# Reading a nanobody interface on a four-helix bundle

The target is a bacterial four-helix bundle protein, and the binder is a 120-residue nanobody.

Target sequence: MNNDQKSKKFDLEERTLNFAKKIIDLVKILPKNSVNFEHISQIVRSSGSMGANYREANDALGKKDFYMRIKICRKESKETKFWLELILHNNTGLANQIEPLISEASEFIKIFSAILNKVV

Starting nanobody: QVQLQESGGGLVQPGGSLRLSCAASGSVSSIVGMGWYRQAPGKQREQVATILDDGSTFYADSVKGRFTISRDNAKNTVYLQMNSLKPEDTAVYYCNAQVLTPKMSIENSWGQGTQVTVSS

Backbone model:
Amino acid sequence: MNNDQKSKKFDLEERTLNFAKKIIDLVKILPKNSVNFEHISQIVRSSGSMGANYREANDALGKKDFYMRIKICRKESKETKFWLELILHNNTGLANQIEPLISEASEFIKIFSAILNKVV
Amino acid sequence: QVQLQESGGGLVQPGGSLRLSCAASGSVSSIVGMGWYRQAPGKQREQVATILDDGSTFYADSVKGRFTISRDNAKNTVYLQMNSLKPEDTAVYYCNAQVLTPKMSIENSWGQGTQVTVSS
Repeated sequence: MNNDQKSKKFDLEERTLNFAKKIIDLVKILPKNSVNFEHISQIVRSSGSMGANYREANDALGKKDFYMRIKICRKESKETKFWLELILHNNTGLANQIEPLISEASEFIKIFSAILNKVV
Repeated sequence: QVQLQESGGGLVQPGGSLRLSCAASGSVSSIVGMGWYRQAPGKQREQVATILDDGSTFYADSVKGRFTISRDNAKNTVYLQMNSLKPEDTAVYYCNAQVLTPKMSIENSWGQGTQVTVSS
């Protein structure tokens, strides 16, 4: 593939996938304790669900289905941010690894909100 | 369809400044967000800065405090003010717009790129 074809693949589907991969990388370095284990379960689900629902939105059956799927994406991005904030609170020594993920989750929330505003 | 016209690249010494411009035309009311990406030789294209329809801005960590993205809505133009330039900022800079299509999908529109070279 040439650079133009590769840059056409650089989109929200790829970006949400890469974010979920970064969440997995964070999980691998978290200390193994009961609180972290609970938060790990939740954040892996929510970050994966965000990307999966975005892919479904791009194959939506119509405007209402698209809107619903993007609302789910926003819900999951908000939830992912919440878990990251809890993980940061309980693992302050990893702030340099966690804070960029919080920033990226915040950006996803804004992106999905902007999409929803255009659908109305 | 959205068309993007970039300008403002060039050769500059370390510590210098450049201002990139990107004028959008066509279906501009469908734009969700605009931004700048860059690609250095042998590297993948990476996000530099994004501005969303609501005015929210986001920056790559490597450019925070040095680069500022802004928008002139009357001209449908986005600017990237690049201060304190470093040799590591050398790249082709691409304007990007994320556009909500009538079929309820998100499309990327890209400019042709403008070269920024930072060397003594």

The site is mostly helical. The target offers hydrophobic side chains, including Phe10, Phe66, Ile111 and Ile115, alongside the charged Glu107, Lys110 and Lys118.

All structures and binding effects here are computed estimates that experiments would need to confirm. Numbering runs sequentially along each chain, with no antibody scheme. Each candidate makes substitutions in the baseline, the best nanobody so far.

## Asn108Glu

Asn108, in the nanobody's CDR3 loop, grazes target Lys8, Phe10 and Asp11. Does glutamate push predicted affinity up or down?

Far down. The nanobody has no reliable placement on the target. Repulsion from target Asp11 is one plausible cause.

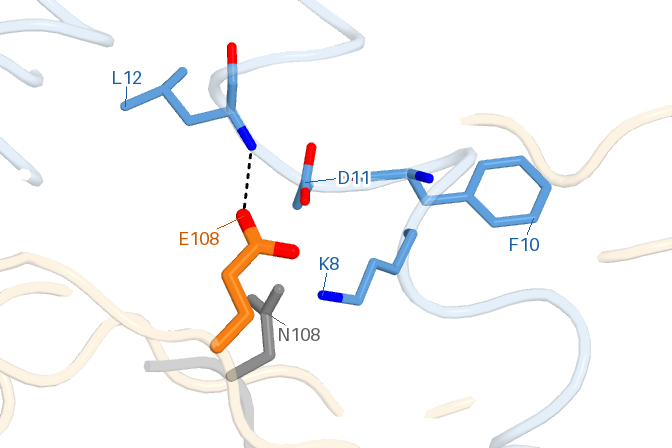
Asn108Glu, with the old side chain gray, the new one orange, and target Lys8, Phe10, Asp11 and Leu12 blue. These views use one predicted model apiece and draw its polar contacts as dashes; a bond that most other predictions lack is treated as absent in the text.

## Ser29Asp

Ser29 in CDR1 hydrogen-bonds through its backbone to target Lys118. How does aspartate stack up against the baseline on predicted binding?

Roughly level, so serine stays. The bond persists, as it needs no particular side chain, and binder Asn108 gains one to the backbone of target Ser7.

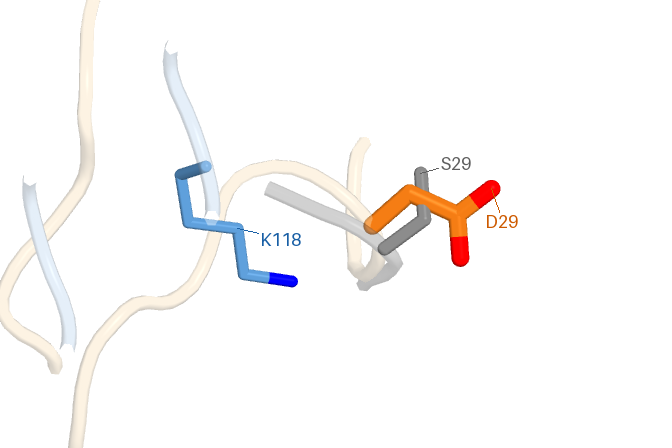
Ser29Asp beside target Lys118.

## Ile31Trp

Ile31 in CDR1 also offers its backbone to target Lys118. Does modelled binding go down with tryptophan?

Yes, it does. That hydrogen bond survives, but binder Ser29 loses its bond to the same lysine, suggesting that the bulky ring disturbs the loop.

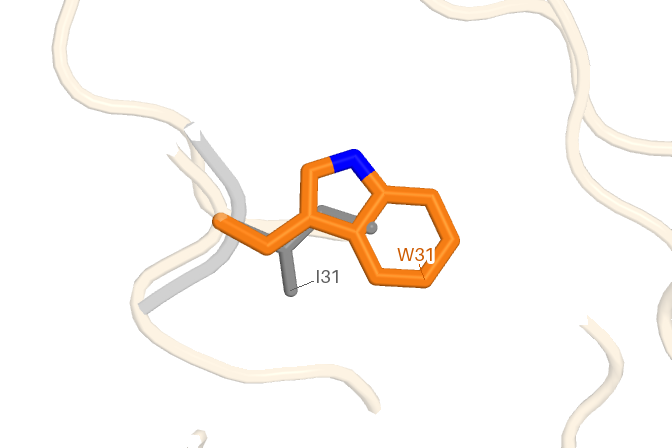
Ile31Trp, with no target residue close enough to draw.

## Thr50Arg

Thr50 in CDR2 just reaches target Glu107. Which way does arginine move predicted affinity?

Sharply down, and no convincing complex emerges. Opposite charges look attractive, but there may be too little room for such a long side chain.

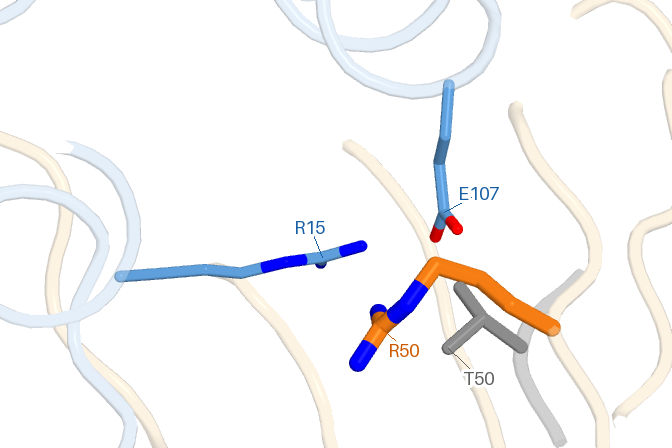
Thr50Arg near target Arg15 and Glu107.

## Gln98Leu

Gln98 in CDR3 lightly contacts target Leu12. How does leucine compare with the baseline?

It comes out ahead in predicted binding, and Gln98Leu is carried forward. The leucine brushes both Leu12 and Ile111 on the target. The contacts are light, but these nonpolar neighbours probably suit a hydrocarbon better than an amide.

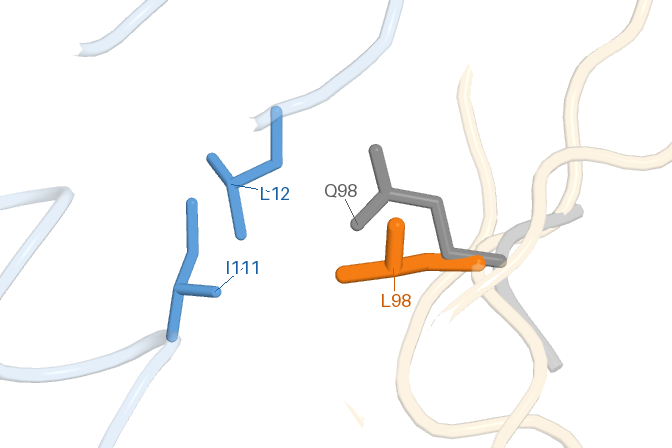
Gln98Leu with target Leu12 and Ile111.

## Asp53Gln and Phe58Asn

In CDR2, Asp53 forms a salt bridge with target Lys118, and Phe58 rests against target Glu107 and Lys110. Does this pair lower computed affinity?

Yes. Gln53 makes a hydrogen bond in place of the salt bridge, and the new asparagine keeps only target Glu107. Binder Gln47 and Asp54 also lose their links to target Glu107 and Lys110, respectively. Weaker charge pairing and reduced packing could both contribute.

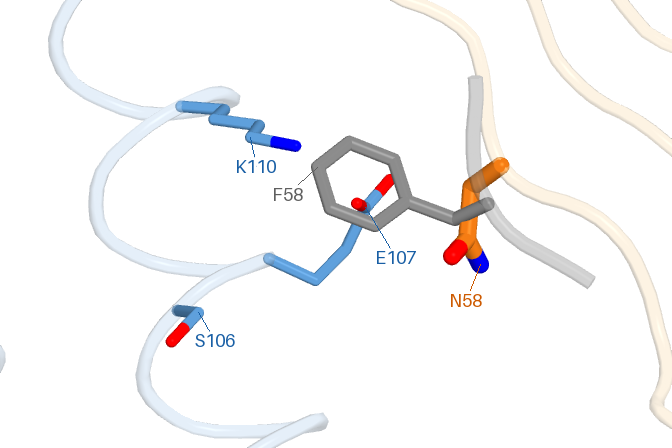
Phe58Asn near target Ser106, Glu107 and Lys110.

## Val32Phe and Met104Glu

Val32 in CDR1 sits against target Ala114 and Ile115, and Met104 in CDR3 against target Lys63 and Phe66. Does predicted affinity rise or fall?

It falls. Both keep their partners and Phe32 adds target Lys118, but the nanobody shifts, losing contacts from its Arg45, Gln47 and Asp54. The ring may force that shift, or glutamate may sit poorly against target Phe66.

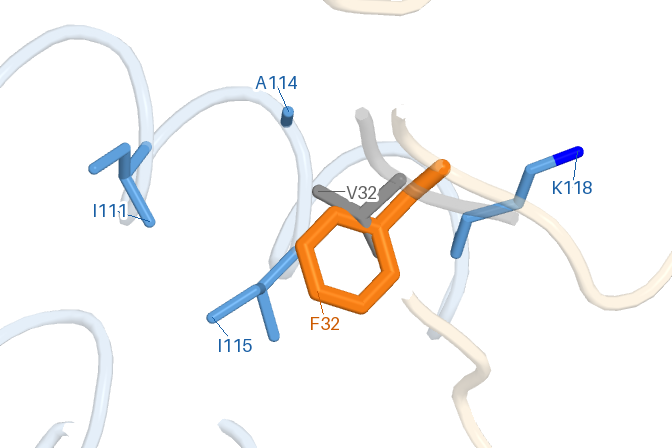
Val32Phe with target Ile111, Ala114, Ile115 and Lys118.

## Ile31Val and Met104Lys

This pair shortens Ile31, whose backbone bonds to target Lys118, and puts a charge where Met104 meets target Lys63 and Phe66. Where does it stand against the baseline?

Far behind in modelled binding. Val31 keeps the bond, but Lys104 leaves target Lys63, possibly through charge repulsion. Binder Ile106 also loses its backbone bond to target Asn58. Either substitution could contribute.

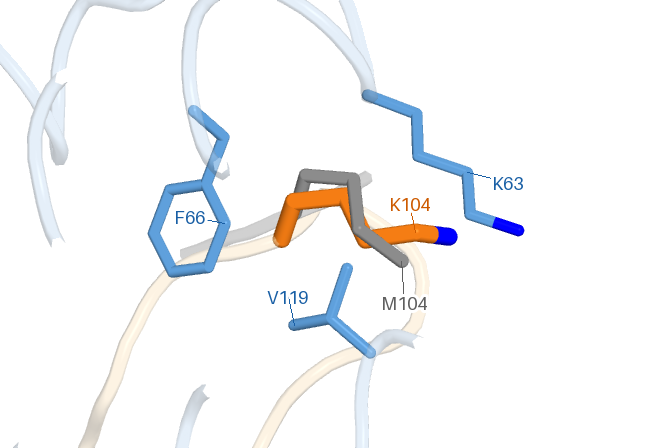
Met104Lys near target Lys63, Phe66 and Val119.

## Leu98Pro and Ser105Arg

In CDR3, Leu98 brushes target Leu12 and Ile111, while Ser105 lies against target Asn58. Does predicted binding drop when both change?

Yes, steeply. Arg105 hydrogen-bonds to the target backbone at Asn58 and Ala60, but Pro98 makes no lasting contact. Proline restricts the backbone and may distort the base of CDR3 enough to outweigh those bonds.

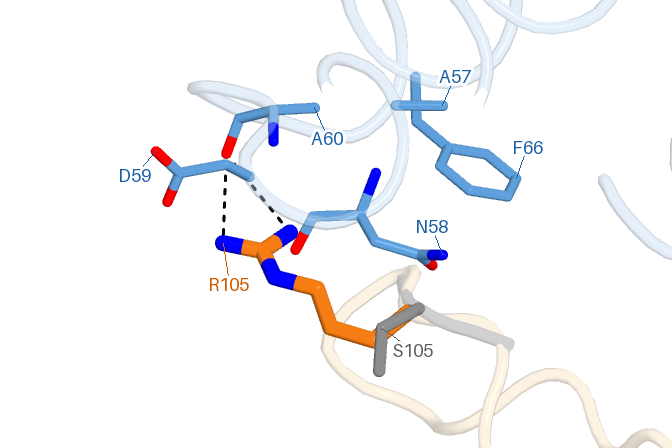
Ser105Arg with target Ala57, Asn58, Asp59, Ala60 and Phe66.

## Val32Ile and Met104Gly

Binder Val32 covers target Ala114 and Ile115, and Met104 covers target Lys63 and Phe66. Do these substitutions send expected affinity up or down?

Far down, with no dependable binding arrangement. Glycine removes a packing side chain and may loosen CDR3, although crowding by isoleucine could also matter.

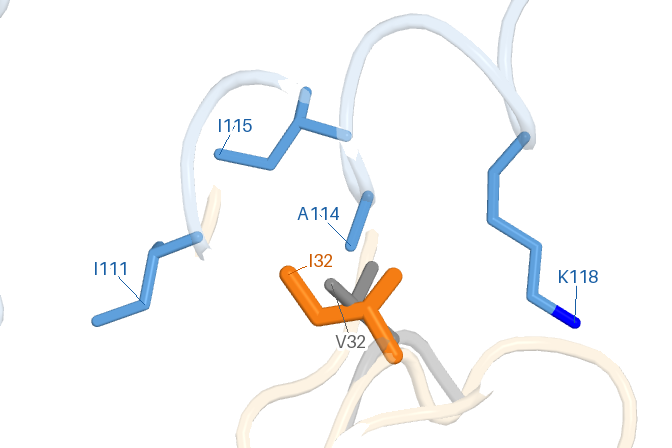
Val32Ile beside target Ile111, Ala114, Ile115 and Lys118.

## Ile31Asp

Binder Ile31 meets target Lys118 through its backbone. How does an acidic replacement fare against the baseline?

It is predicted to bind far more weakly. The backbone bond holds, but binder Asp54 loses its salt bridge to target Lys110. Perhaps isoleucine supports the surrounding loops in a way that other side chains cannot.

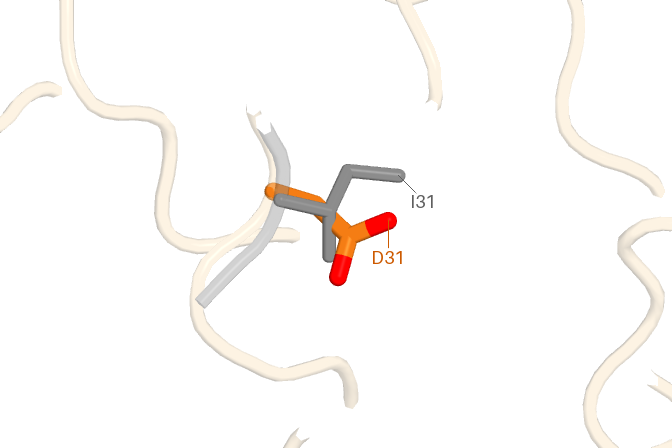
Ile31Asp, with no target residue within drawing distance.

## Phe58Tyr and Ser105Thr

Binder Phe58 lies against target Glu107 and Lys110, and binder Ser105 against target Asn58. Do these conservative substitutions reduce computed binding?

Yes, greatly. Tyr58 adds target Ser106, while Thr105 only grazes target Asn58 and binder Trp110 leaves target Ser7. These small changes do not readily explain so large a drop.

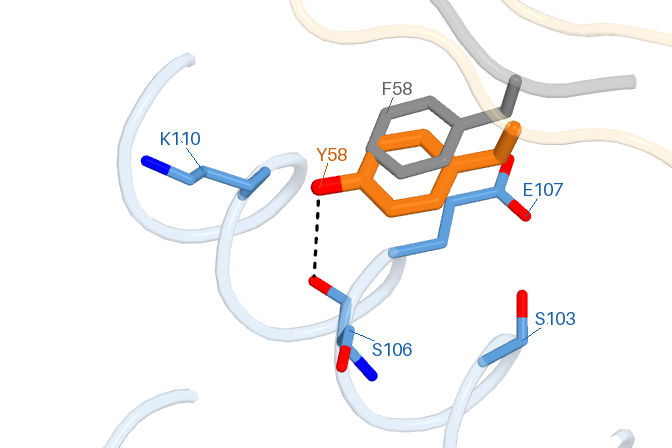
Phe58Tyr with target Ser103, Ser106, Glu107 and Lys110.

## Asp53Glu and Ser105Leu

Binder Asp53 pairs with target Lys118, and Ser105 touches target Asn58. Do longer side chains raise or lower predicted affinity?

They lower it substantially. Glu53 keeps the salt bridge, but Leu105 scarcely reaches target Asn58, and binder Ile106 loses its backbone bond there. This hints at a displaced CDR3, though neither substitution is tested alone.

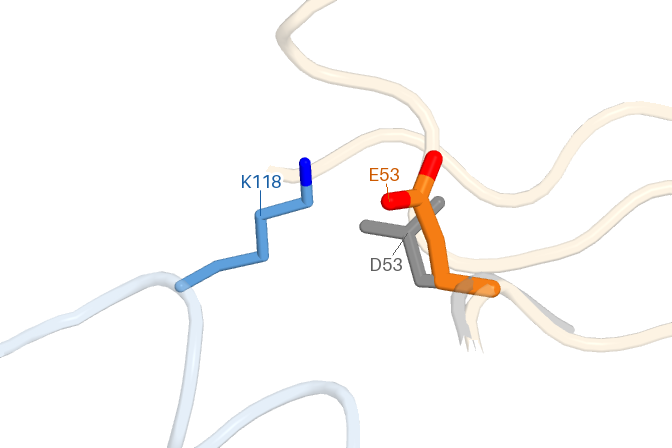
Asp53Glu beside target Lys118.

## Leu100Gln

Leu100 in CDR3 nestles among target Phe66, Lys118 and Val119. How does glutamine measure up to the baseline?

It falls far behind in predicted binding, and its placement becomes uncertain. Burying an amide among largely nonpolar groups probably costs hydrogen bonds to water without replacing them.

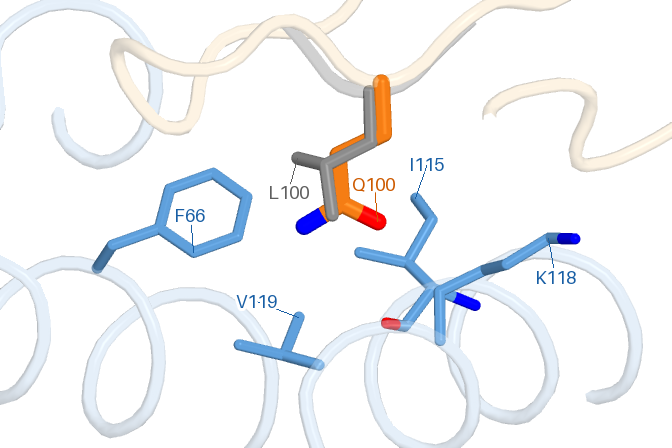
Leu100Gln among target Phe66, Ile115, Lys118 and Val119.

## Asp53Gly and Ile106Leu

Binder Asp53 bridges to target Lys118. Ile106 in CDR3 contacts target Tyr54, Phe66 and Ile115, and its backbone bonds to target Asn58. Does modelled binding weaken?

Yes. Gly53 has no stable contact, and Leu106 keeps the hydrophobic partners but loses the backbone bond. Either missing polar interaction could account for the decline.

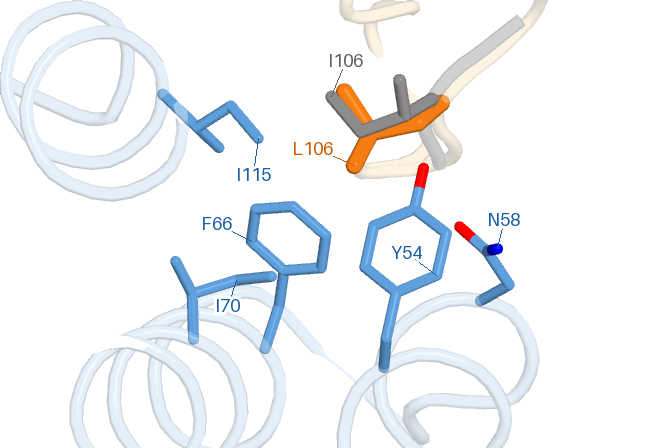
Ile106Leu with target Tyr54, Asn58, Phe66, Ile70 and Ile115.

## Val32Trp and Phe58Tyr

Binder Val32 faces target Ala114 and Ile115, while Phe58 faces target Glu107 and Lys110. Does enlarging both move predicted affinity up or down?

Far down, leaving no well-defined complex. Tryptophan may be too large to fit against the helix, though tyrosine may share the responsibility.

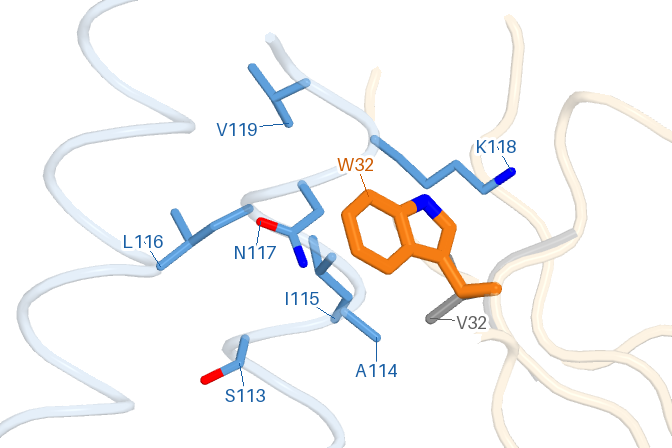
Val32Trp laid onto the earlier design's pose, with target residues Ser113 through Val119.

## Leu98Asn and Ser105Thr

Binder Leu98 skims target Leu12 and Ile111, and Ser105 meets target Asn58. How does this candidate compare with the baseline?

It trails by a wide margin in computed binding. Thr105 retains its partner, but Asn98 makes no consistent contact and binder Trp110 leaves target Ser7. This fits a preference for leucine at position 98 without ruling out a cost from threonine.

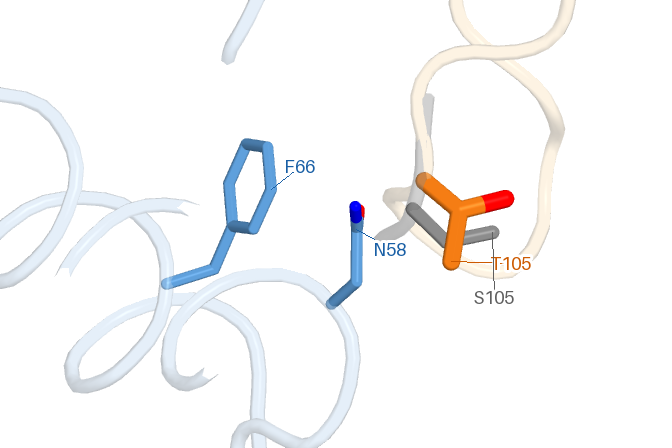
Ser105Thr near target Asn58 and Phe66.

## Phe58Met and Ser105Arg

Binder Phe58 leans on target Glu107 and Lys110, and binder Ser105 on target Asn58. Does predicted binding go down?

No, it goes up, and both substitutions are kept. Met58 contacts target Glu107 and Ile111, while Arg105 hydrogen-bonds to the backbone of target Asn58. Binder Thr57 gains a backbone bond to target Lys110, although binder Gln47, Asp54 and Asn108 lose contacts. Flexible hydrophobic packing and the new bonds may outweigh those losses, but neither substitution can take sole credit.

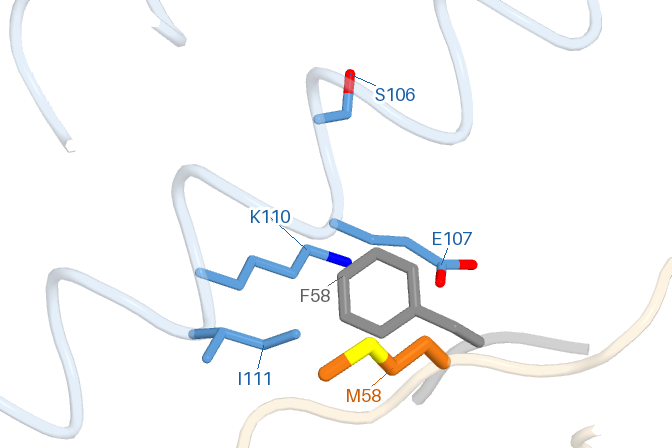
Phe58Met with target Ser106, Glu107, Lys110 and Ile111.

## What this target wants from a binder

The best design combines Gln98Leu, Phe58Met and Ser105Arg. It has a confidently modelled interface and is predicted to bind far better than the starting nanobody.

Final sequence: QVQLQESGGGLVQPGGSLRLSCAASGSVSSIVGMGWYRQAPGKQREQVATILDDGSTMYADSVKGRFTISRDNAKNTVYLQMNSLKPEDTAVYYCNALVLTPKMRIENSWGQGTQVTVSS

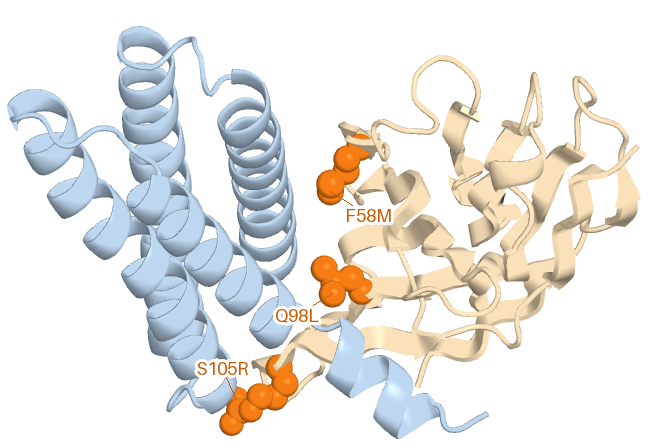
The final complex, with the target pale blue, the binder pale orange and the side chains that differ from the start as orange spheres.

The predictions favor a hydrophobic centre, with binder Leu100, Met104 and Ile106 gathered around target Phe66, and a compact Val32 against target Ala114 and Ile115. Leucine is the preferred residue tried at binder position 98, and framework Arg45 and Trp110 cover target Phe10.

Around that centre, they favor polar anchors. Target Lys118 takes backbone bonds from binder Ser29 and Ile31 and a salt bridge from binder Asp53. Target Asn58 bonds to binder Arg105 and the backbone of Ile106, with that arginine favored in combination with binder Met58.

In the nanobody, the predictions argue against replacing Ile31, making Leu100 polar, or placing arginine at 50 or glutamate at 108. Paired substitutions also suggest avoiding extra bulk at 32, proline or asparagine at 98, and charge or glycine at 104.